# Reshaping a minibinder for a polyphosphate kinase domain

The target was a polyphosphate kinase C-terminal domain protein from Actinomycetota.

Target sequence: MVYGLIGLKTHCKTALVVRREGSAIRRYCHIGTGNYNPKTARLYEDVGLLTSAPEIGADLTDLFNSLTGYSRKVSYRNLLVAPQGIRAGIVERIDREIAAHRAGQEARIRLKMNALVDEQVIDALYRASRAGVPIEVVVRGICALRPGVPEYSGSITVRSILGRFLEHSRIIHFNAIDEFWIGSADMMHRNLDRRVEVLARVTDPKLTAQLDDMFTSALDSHTRCWELQPDGQWLASPADGEEVRDHQVEMMKRHRSQT

Starting minibinder: MDEGFEDNTFRIFMLSEGDDEPKIYEFESEKKDSKKILKKILFFLLKKFYIEETGAKIKELRMLVADSGFLLYKTIYEVN

This is the structural model for those sequences.
Amino acid sequence: MVYGLIGLKTHCKTALVVRREGSAIRRYCHIGTGNYNPKTARLYEDVGLLTSAPEIGADLTDLFNSLTGYSRKVSYRNLLVAPQGIRAGIVERIDREIAAHRAGQEARIRLKMNALVDEQVIDALYRASRAGVPIEVVVRGICALRPGVPEYSGSITVRSILGRFLEHSRIIHFNAIDEFWIGSADMMHRNLDRRVEVLARVTDPKLTAQLDDMFTSALDSHTRCWELQPDGQWLASPADGEEVRDHQVEMMKRHRSQT
Amino acid sequence: MDEGFEDNTFRIFMLSEGDDEPKIYEFESEKKDSKKILKKILFFLLKKFYIEETGAKIKELRMLVADSGFLLYKTIYEVN
């Protein structure tokens, strides 16, 4: 019997484009955090990677072959793929960031996602906080993590950004191990265990600088947001009367291009 | 997936939310420059899945171009 991804519903938004170019096959890839759906695309804030990087092309080929039963599950080079690889891959990287911190490197974890509920991911983040790793979370909706509790989450902050568009981008950053990831996965059991999800590593320095800028803007002290308190309440920020920045407007200005 | 086909034909394997298996599309282009090809793919995706259903025109995209590809902030920007 074929193993892997057959029969699972997908949540990922990927396109693999194949073209014969002379004697070679060229691959082009799109990996997005939004939907290929005009209704939601008009409502969502999202980000997408469009690339010809050979490693991502090979990984998407392997993924699509696994979906059709032509191959067994394979290791991926620059992807993490649910249901088997995302939770473990994220927890491993959190632990590697902790190890880098203990070795004296500048560790920091930044997460942006729609929901953070998975207990194993949350427990790993608590381990990182107890080790002294700063953690900044931007979550649109449900967050089961309690930030700012000195015993286990003292270095964790959580905020939610509301704006014209529904926040839908998913971006994960590990500073010391130097990794940025984007994709479809929220940190919920169903997504991590029962759906085909994709996270793709972004390695081009110009593109990782862009992702870093998105986090810097989202986490800016003047950015309009709600901050989750240790007791579970959400407080509006900045305080009344202070200058307020709209993160979504800023990002749209910075990413402007002509067609 | 990697089956031979005409040099001018791009075969697209697309996986969307809820799909059990990839959908397959094709388009033709003689472009050979990688960045131009990536733009054609982007416009095909936008046309196929966003513009044809809404009638919207694309006048401005939000992206930063790098040697290996593009990052797009917000997949669609509608400006009439």

Every structure here was computed, so each effect on binding is a prediction rather than a measurement.

## Round 1: I41→Y and E78→D

The substitutions I41→Y and E78→D ranked lower than the starting design, which remained the template, the best design so far. Binder I41 had rested against target V17 and Y28, while binder E78 had no stable partner. Tyrosine may have been too bulky, but the variant could not be placed reliably.

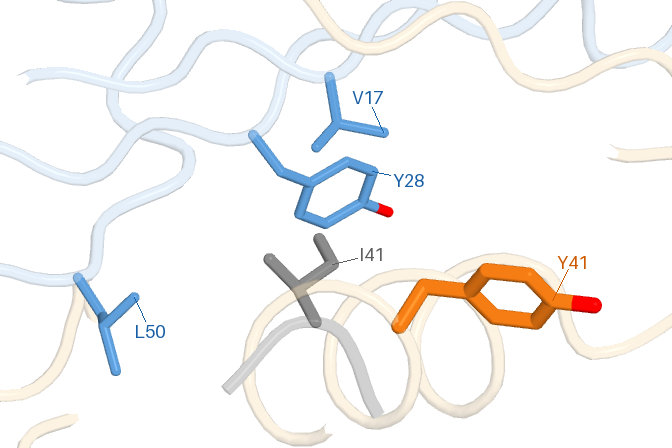
I41→Y beside target V17, Y28 and L50, with the old side chain gray, the new one orange and target residues blue. Here and below, any dashes link polar atoms that lie close in one sampled model; a bond that most other predictions lack is treated as absent in the text.

## Round 2: I12→L and E60→Y

With I12→L and E60→Y, the ranking hardly moved, and the template stayed. Leucine kept target V17 and added A15. Tyrosine traded a salt bridge with target R256 for packing against M252, so gains and losses may have balanced.

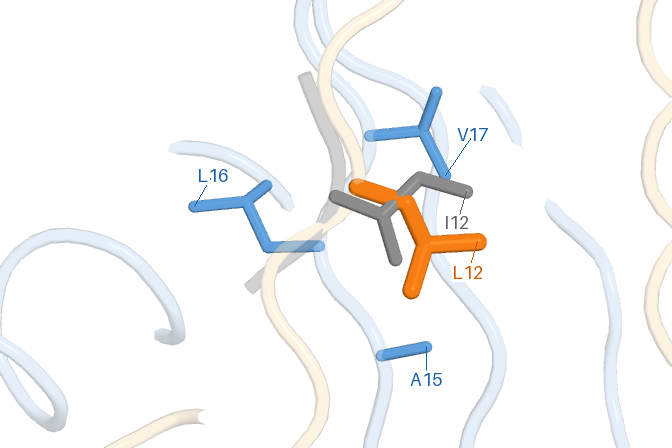
I12→L with target A15, L16 and V17.

## Round 3: D2→E and R62→A

D2→E and R62→A left predicted binding about level and were not kept. Glutamate preserved the salt bridge to target R27 and also reached V18 and I25. Alanine still touched target M252 and H255, suggesting that this contact did not require a long, charged side chain.

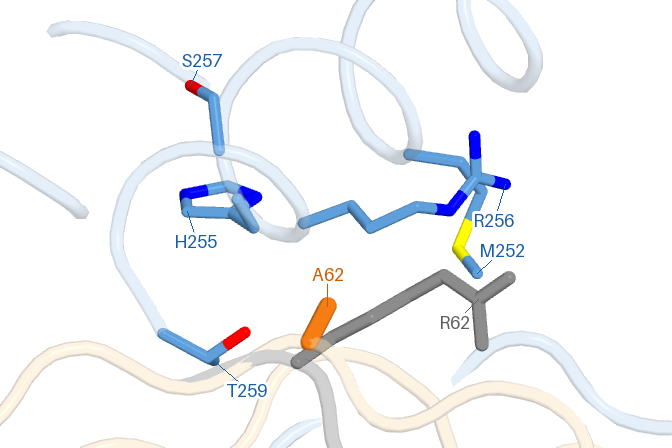
R62→A near target M252, H255 and R256.

## Round 4: F5→L

The F5→L variant was predicted to bind much more tightly and became the template. In this binder loop, phenylalanine had lain against target V18, R19 and R20. Leucine still packed against the first two, and its backbone hydrogen-bonded to the third. A smaller hydrophobic side chain probably let the loop settle better.

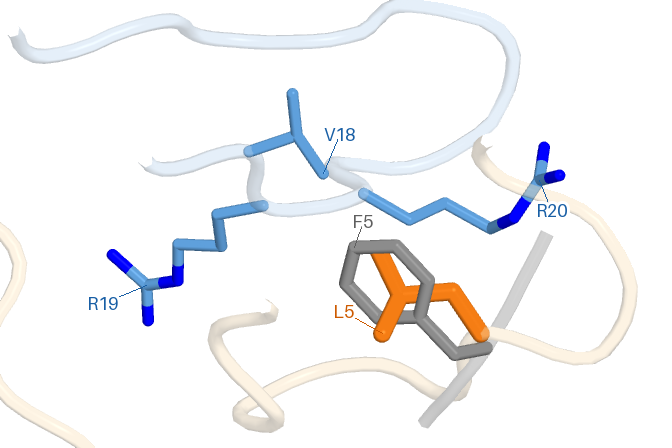
F5→L against target V18, R19 and R20.

## Round 5: D67→N and L71→S

Together, D67→N and L71→S ranked far lower. Binder D67 had only grazed target D204, but L71, on the binder's fourth strand, had packed against target Q210 and L211. Small, polar serine plausibly gave up that packing, although the variant had no trustworthy pose.

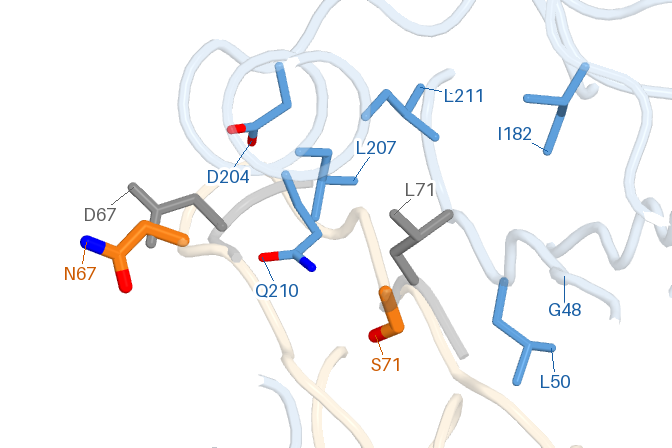
L71→S and D67→N laid onto the earlier design's pose, near target D204, Q210 and L211.

## Round 6: F13→Y and L42→K

F13→Y with L42→K was predicted to diminish binding. Tyrosine retained target L16 and F64 and added V18, while lysine still met target L50. Placing a charge against that leucine may have been costly, but the binder also shifted, losing contacts with target M252 and K206.

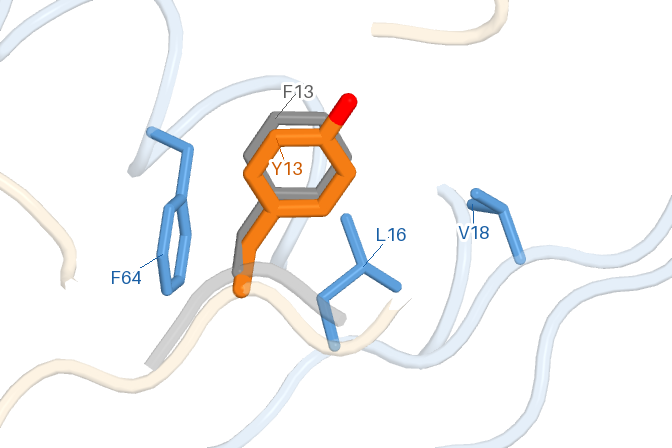
F13→Y among target L16, V18 and F64.

## Round 7: L61→Y and M63→Q

The design carrying L61→Y and M63→Q ranked lower. On the binder's third strand, L61 had made a backbone hydrogen bond to target Q258, and binder M63 had brushed target Q258 and T259. Neither replacement held a lasting contact, suggesting a loosened strand.

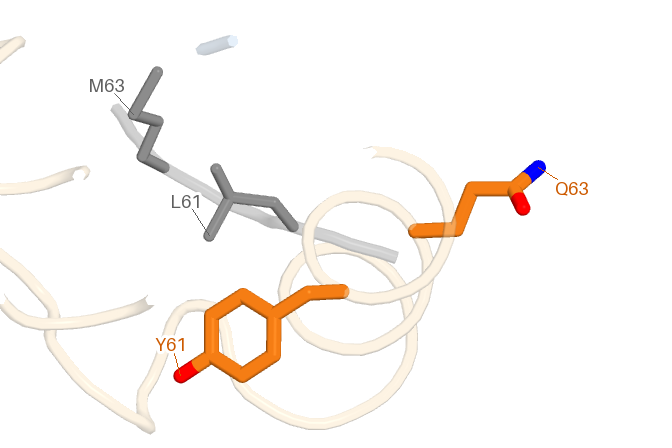
M63→Q and L61→Y, with the old binder laid onto the new pose and no target residue close enough to draw.

## Round 8: E53→M and M63→N

Weaker binding was predicted for E53→M with M63→N. Their faint contacts with target P38, Q258 and T259 disappeared. The binder moved, gaining salt bridges to target R20 and R27 but losing contacts with V17, R19 and T10, so no single cause stood out.

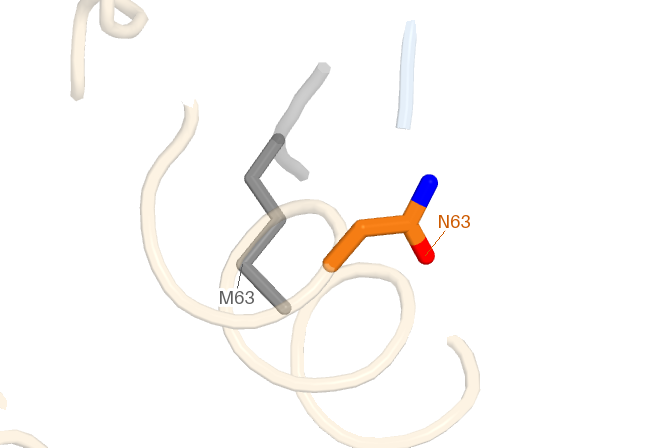
M63→N, with the old binder laid onto the new pose and no target residue within drawing range.

## Round 9: L5→V and M14→F

L5→V and M14→F were predicted to diminish binding sharply. Valine kept target R19 and R20 but lost V18, whereas phenylalanine met target Y36 as methionine had. Valine may have been too short, though the larger ring could also have contributed.

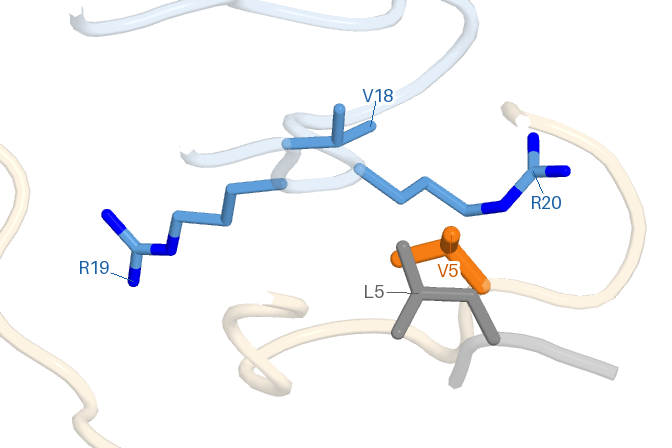
L5→V beside target V18, R19 and R20.

## Round 10: G69→S and Y77→I

The pair G69→S and Y77→I ranked lower. Serine gained a hydrogen bond to target T51, which glycine had only skimmed, but neighboring binder S68 lost its backbone bond to target D204. Isoleucine also surrendered most of tyrosine's contact with target R42. These losses perhaps outweighed the new bond.

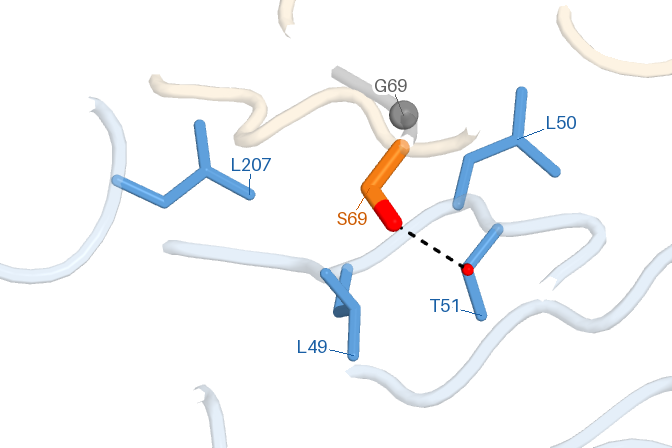
G69→S with target L49, L50, T51 and L207.

## Round 11: K32→D and I37→G

With K32→D and I37→G, the design was predicted to bind much more weakly. Aspartate removed a positive charge near target R19, seemingly a benefit. Glycine, however, lost most of isoleucine's packing against target Y28 and may have destabilized the binder's helix.

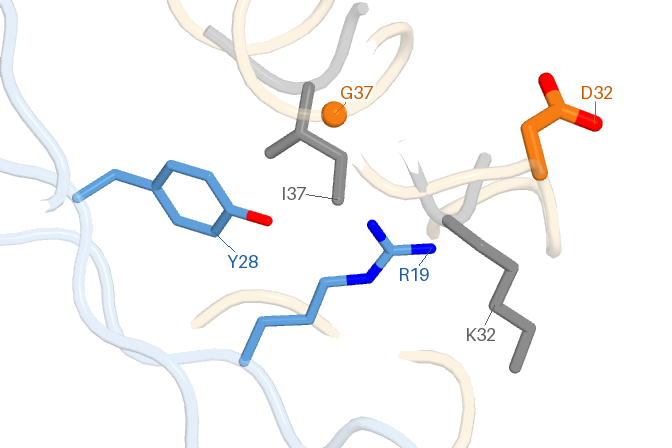
I37→G and K32→D near target R19 and Y28.

## Round 12: L15→I and Y77→D

L15→I plus Y77→D ranked about even with the template and was not adopted. Isoleucine lost target C12 but held T10, F64, L67 and the backbone bond to T14. Aspartate let go of target R42. Although the pose shifted, the preserved hydrophobic packing may have sufficed.

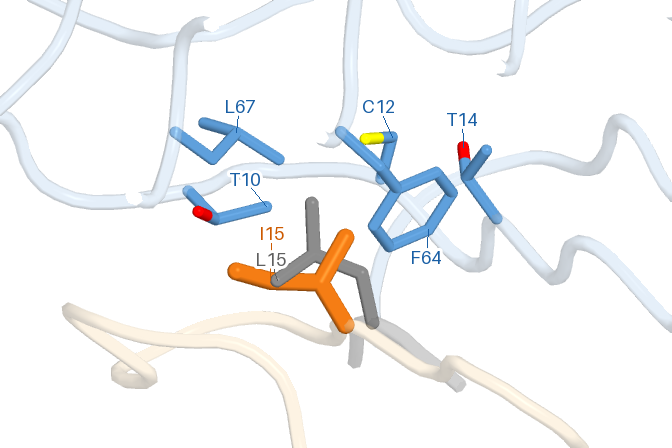
L15→I among target T10, C12, T14, F64 and L67.

## Round 13: I41→K and G69→A

Combining I41→K with G69→A ranked far lower and gave no dependable pose. Lysine put a charge where isoleucine had met target V17 and Y28, while alanine added bulk near target L50, T51 and L207. Either could have spoiled the fit.

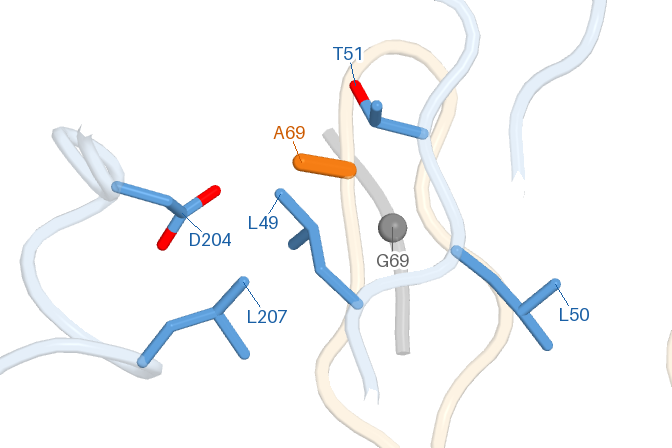
G69→A near target L50, T51, D204 and L207.

## Round 14: M63→T and S68→F

Much weaker binding was predicted for M63→T with S68→F. Binder S68 had tied its loop to target T51, S52 and D204 through hydrogen bonds. In a shifted pose, phenylalanine lay against target F165 instead, and threonine lacked even methionine's light contacts. Losing the polar network was a likely cost.

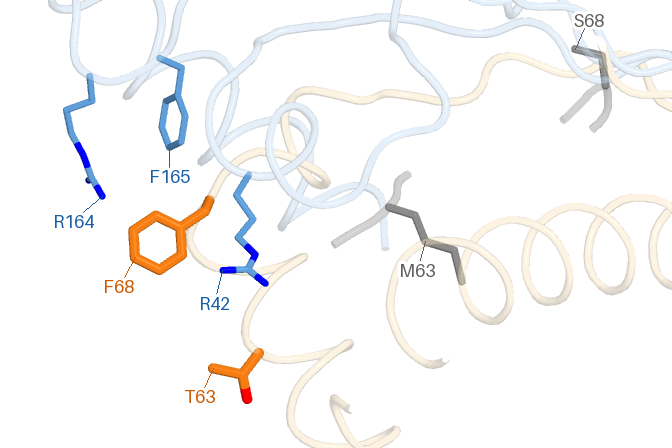
S68→F and M63→T with target R42, R164 and F165, the old binder laid onto the new pose.

## Round 15: M63→N and Y73→P

M63→N and Y73→P ranked far lower, with no reliable placement. Binder M63 had been peripheral, but binder Y73 had nestled among target E45, M214, M251, M252 and H255. Proline removed that aromatic surface and, lacking a backbone NH, probably disrupted the strand.

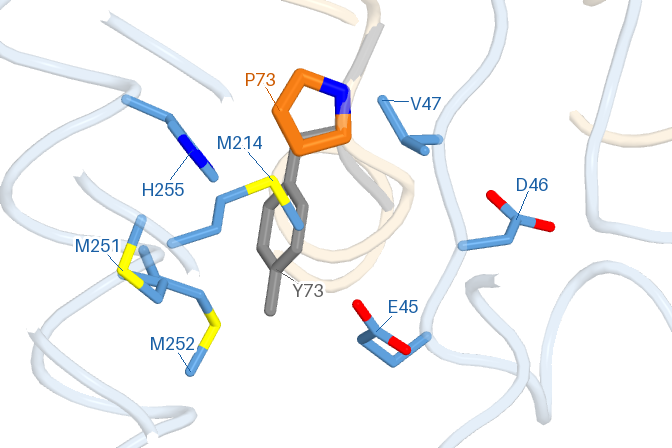
Y73→P with target residues including E45, M214, M251 and H255.

## Round 16: E53→Y and S68→H

E53→Y and S68→H were predicted to diminish binding greatly. Tyrosine exchanged a glancing contact with target P38 for packing against R42. Histidine kept none of serine's bonds to target T51, S52 and D204, again suggesting that bulk suited this loop position poorly.

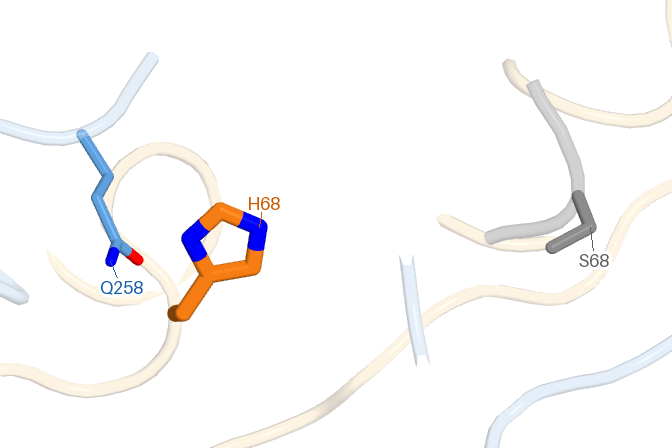
S68→H with target Q258, the old binder laid onto the new pose.

## Round 17: K31→E and A66→T

K31→E and A66→T were predicted to boost binding greatly, and both entered the template. Threonine kept alanine's contacts with target K206 and L207 and added a hydrogen bond to D204. Glutamate retained the backbone bond to target R19, whose positive charge may have favored an acidic neighbor. The pose also shifted, and neither substitution could be credited alone.

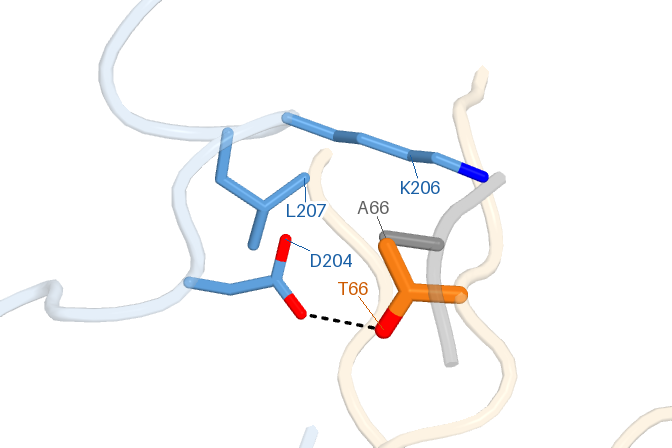
A66→T against target D204, K206 and L207.

## Round 18: S68→V

S68→V ranked far lower than the new template. Serine had hydrogen-bonded to target D204, whereas valine found no stable partner, and binder T66 lost target L207. This lone substitution supported a preference for a small, polar side chain here.

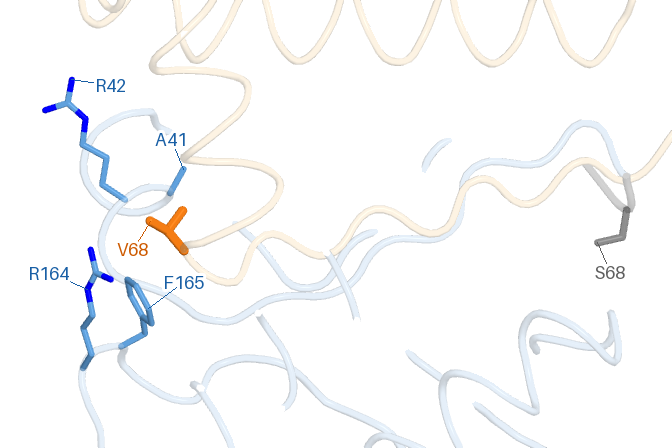
S68→V with target A41, R42, R164 and F165, the old binder laid onto the new pose.

## The resulting design: F5→L, K31→E and A66→T

The template from round 17 was the best overall, predicted to bind much more tightly than the start, with a confidently modeled interface.

Final sequence: MDEGLEDNTFRIFMLSEGDDEPKIYEFESEEKDSKKILKKILFFLLKKFYIEETGAKIKELRMLVTDSGFLLYKTIYEVN

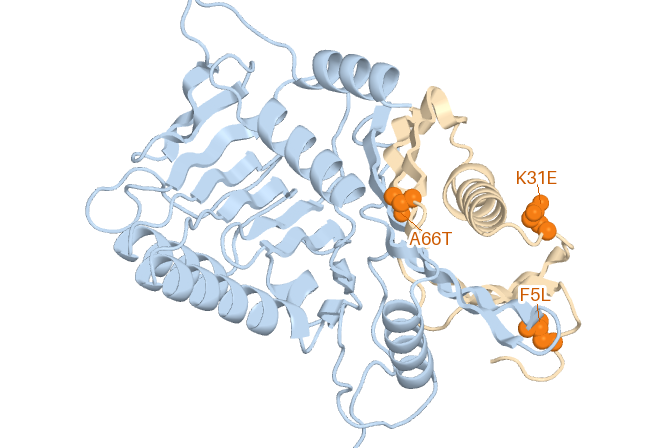
The whole final complex, with the target pale blue, the binder pale orange and side chains differing from the start as orange spheres.

## What this target wants from a binder

The predictions favored binder strands that paired with target strands, backed by hydrophobic packing. In the final model, binder R11, F13 and L15 bonded to the backbone of target V18, L16 and T14, while binder L71, Y73 and T75 paired with target L50, G48 and D46. Binder F13 and L15 covered target F64, and binder I37 and I41 covered target Y28.

At binder position 5, leucine ranked above phenylalanine and possibly valine. Near target D204, the favored side chains were small hydrogen-bond donors: binder S68 and probably T66, which was tested only alongside E31.

The predictions argued against bulky or nonpolar residues at binder position 68. Less certainly, since these substitutions came in pairs, they disfavored lysine or tyrosine at 41, glycine at 37, anything larger than glycine at 69, serine at 71 and proline at 73.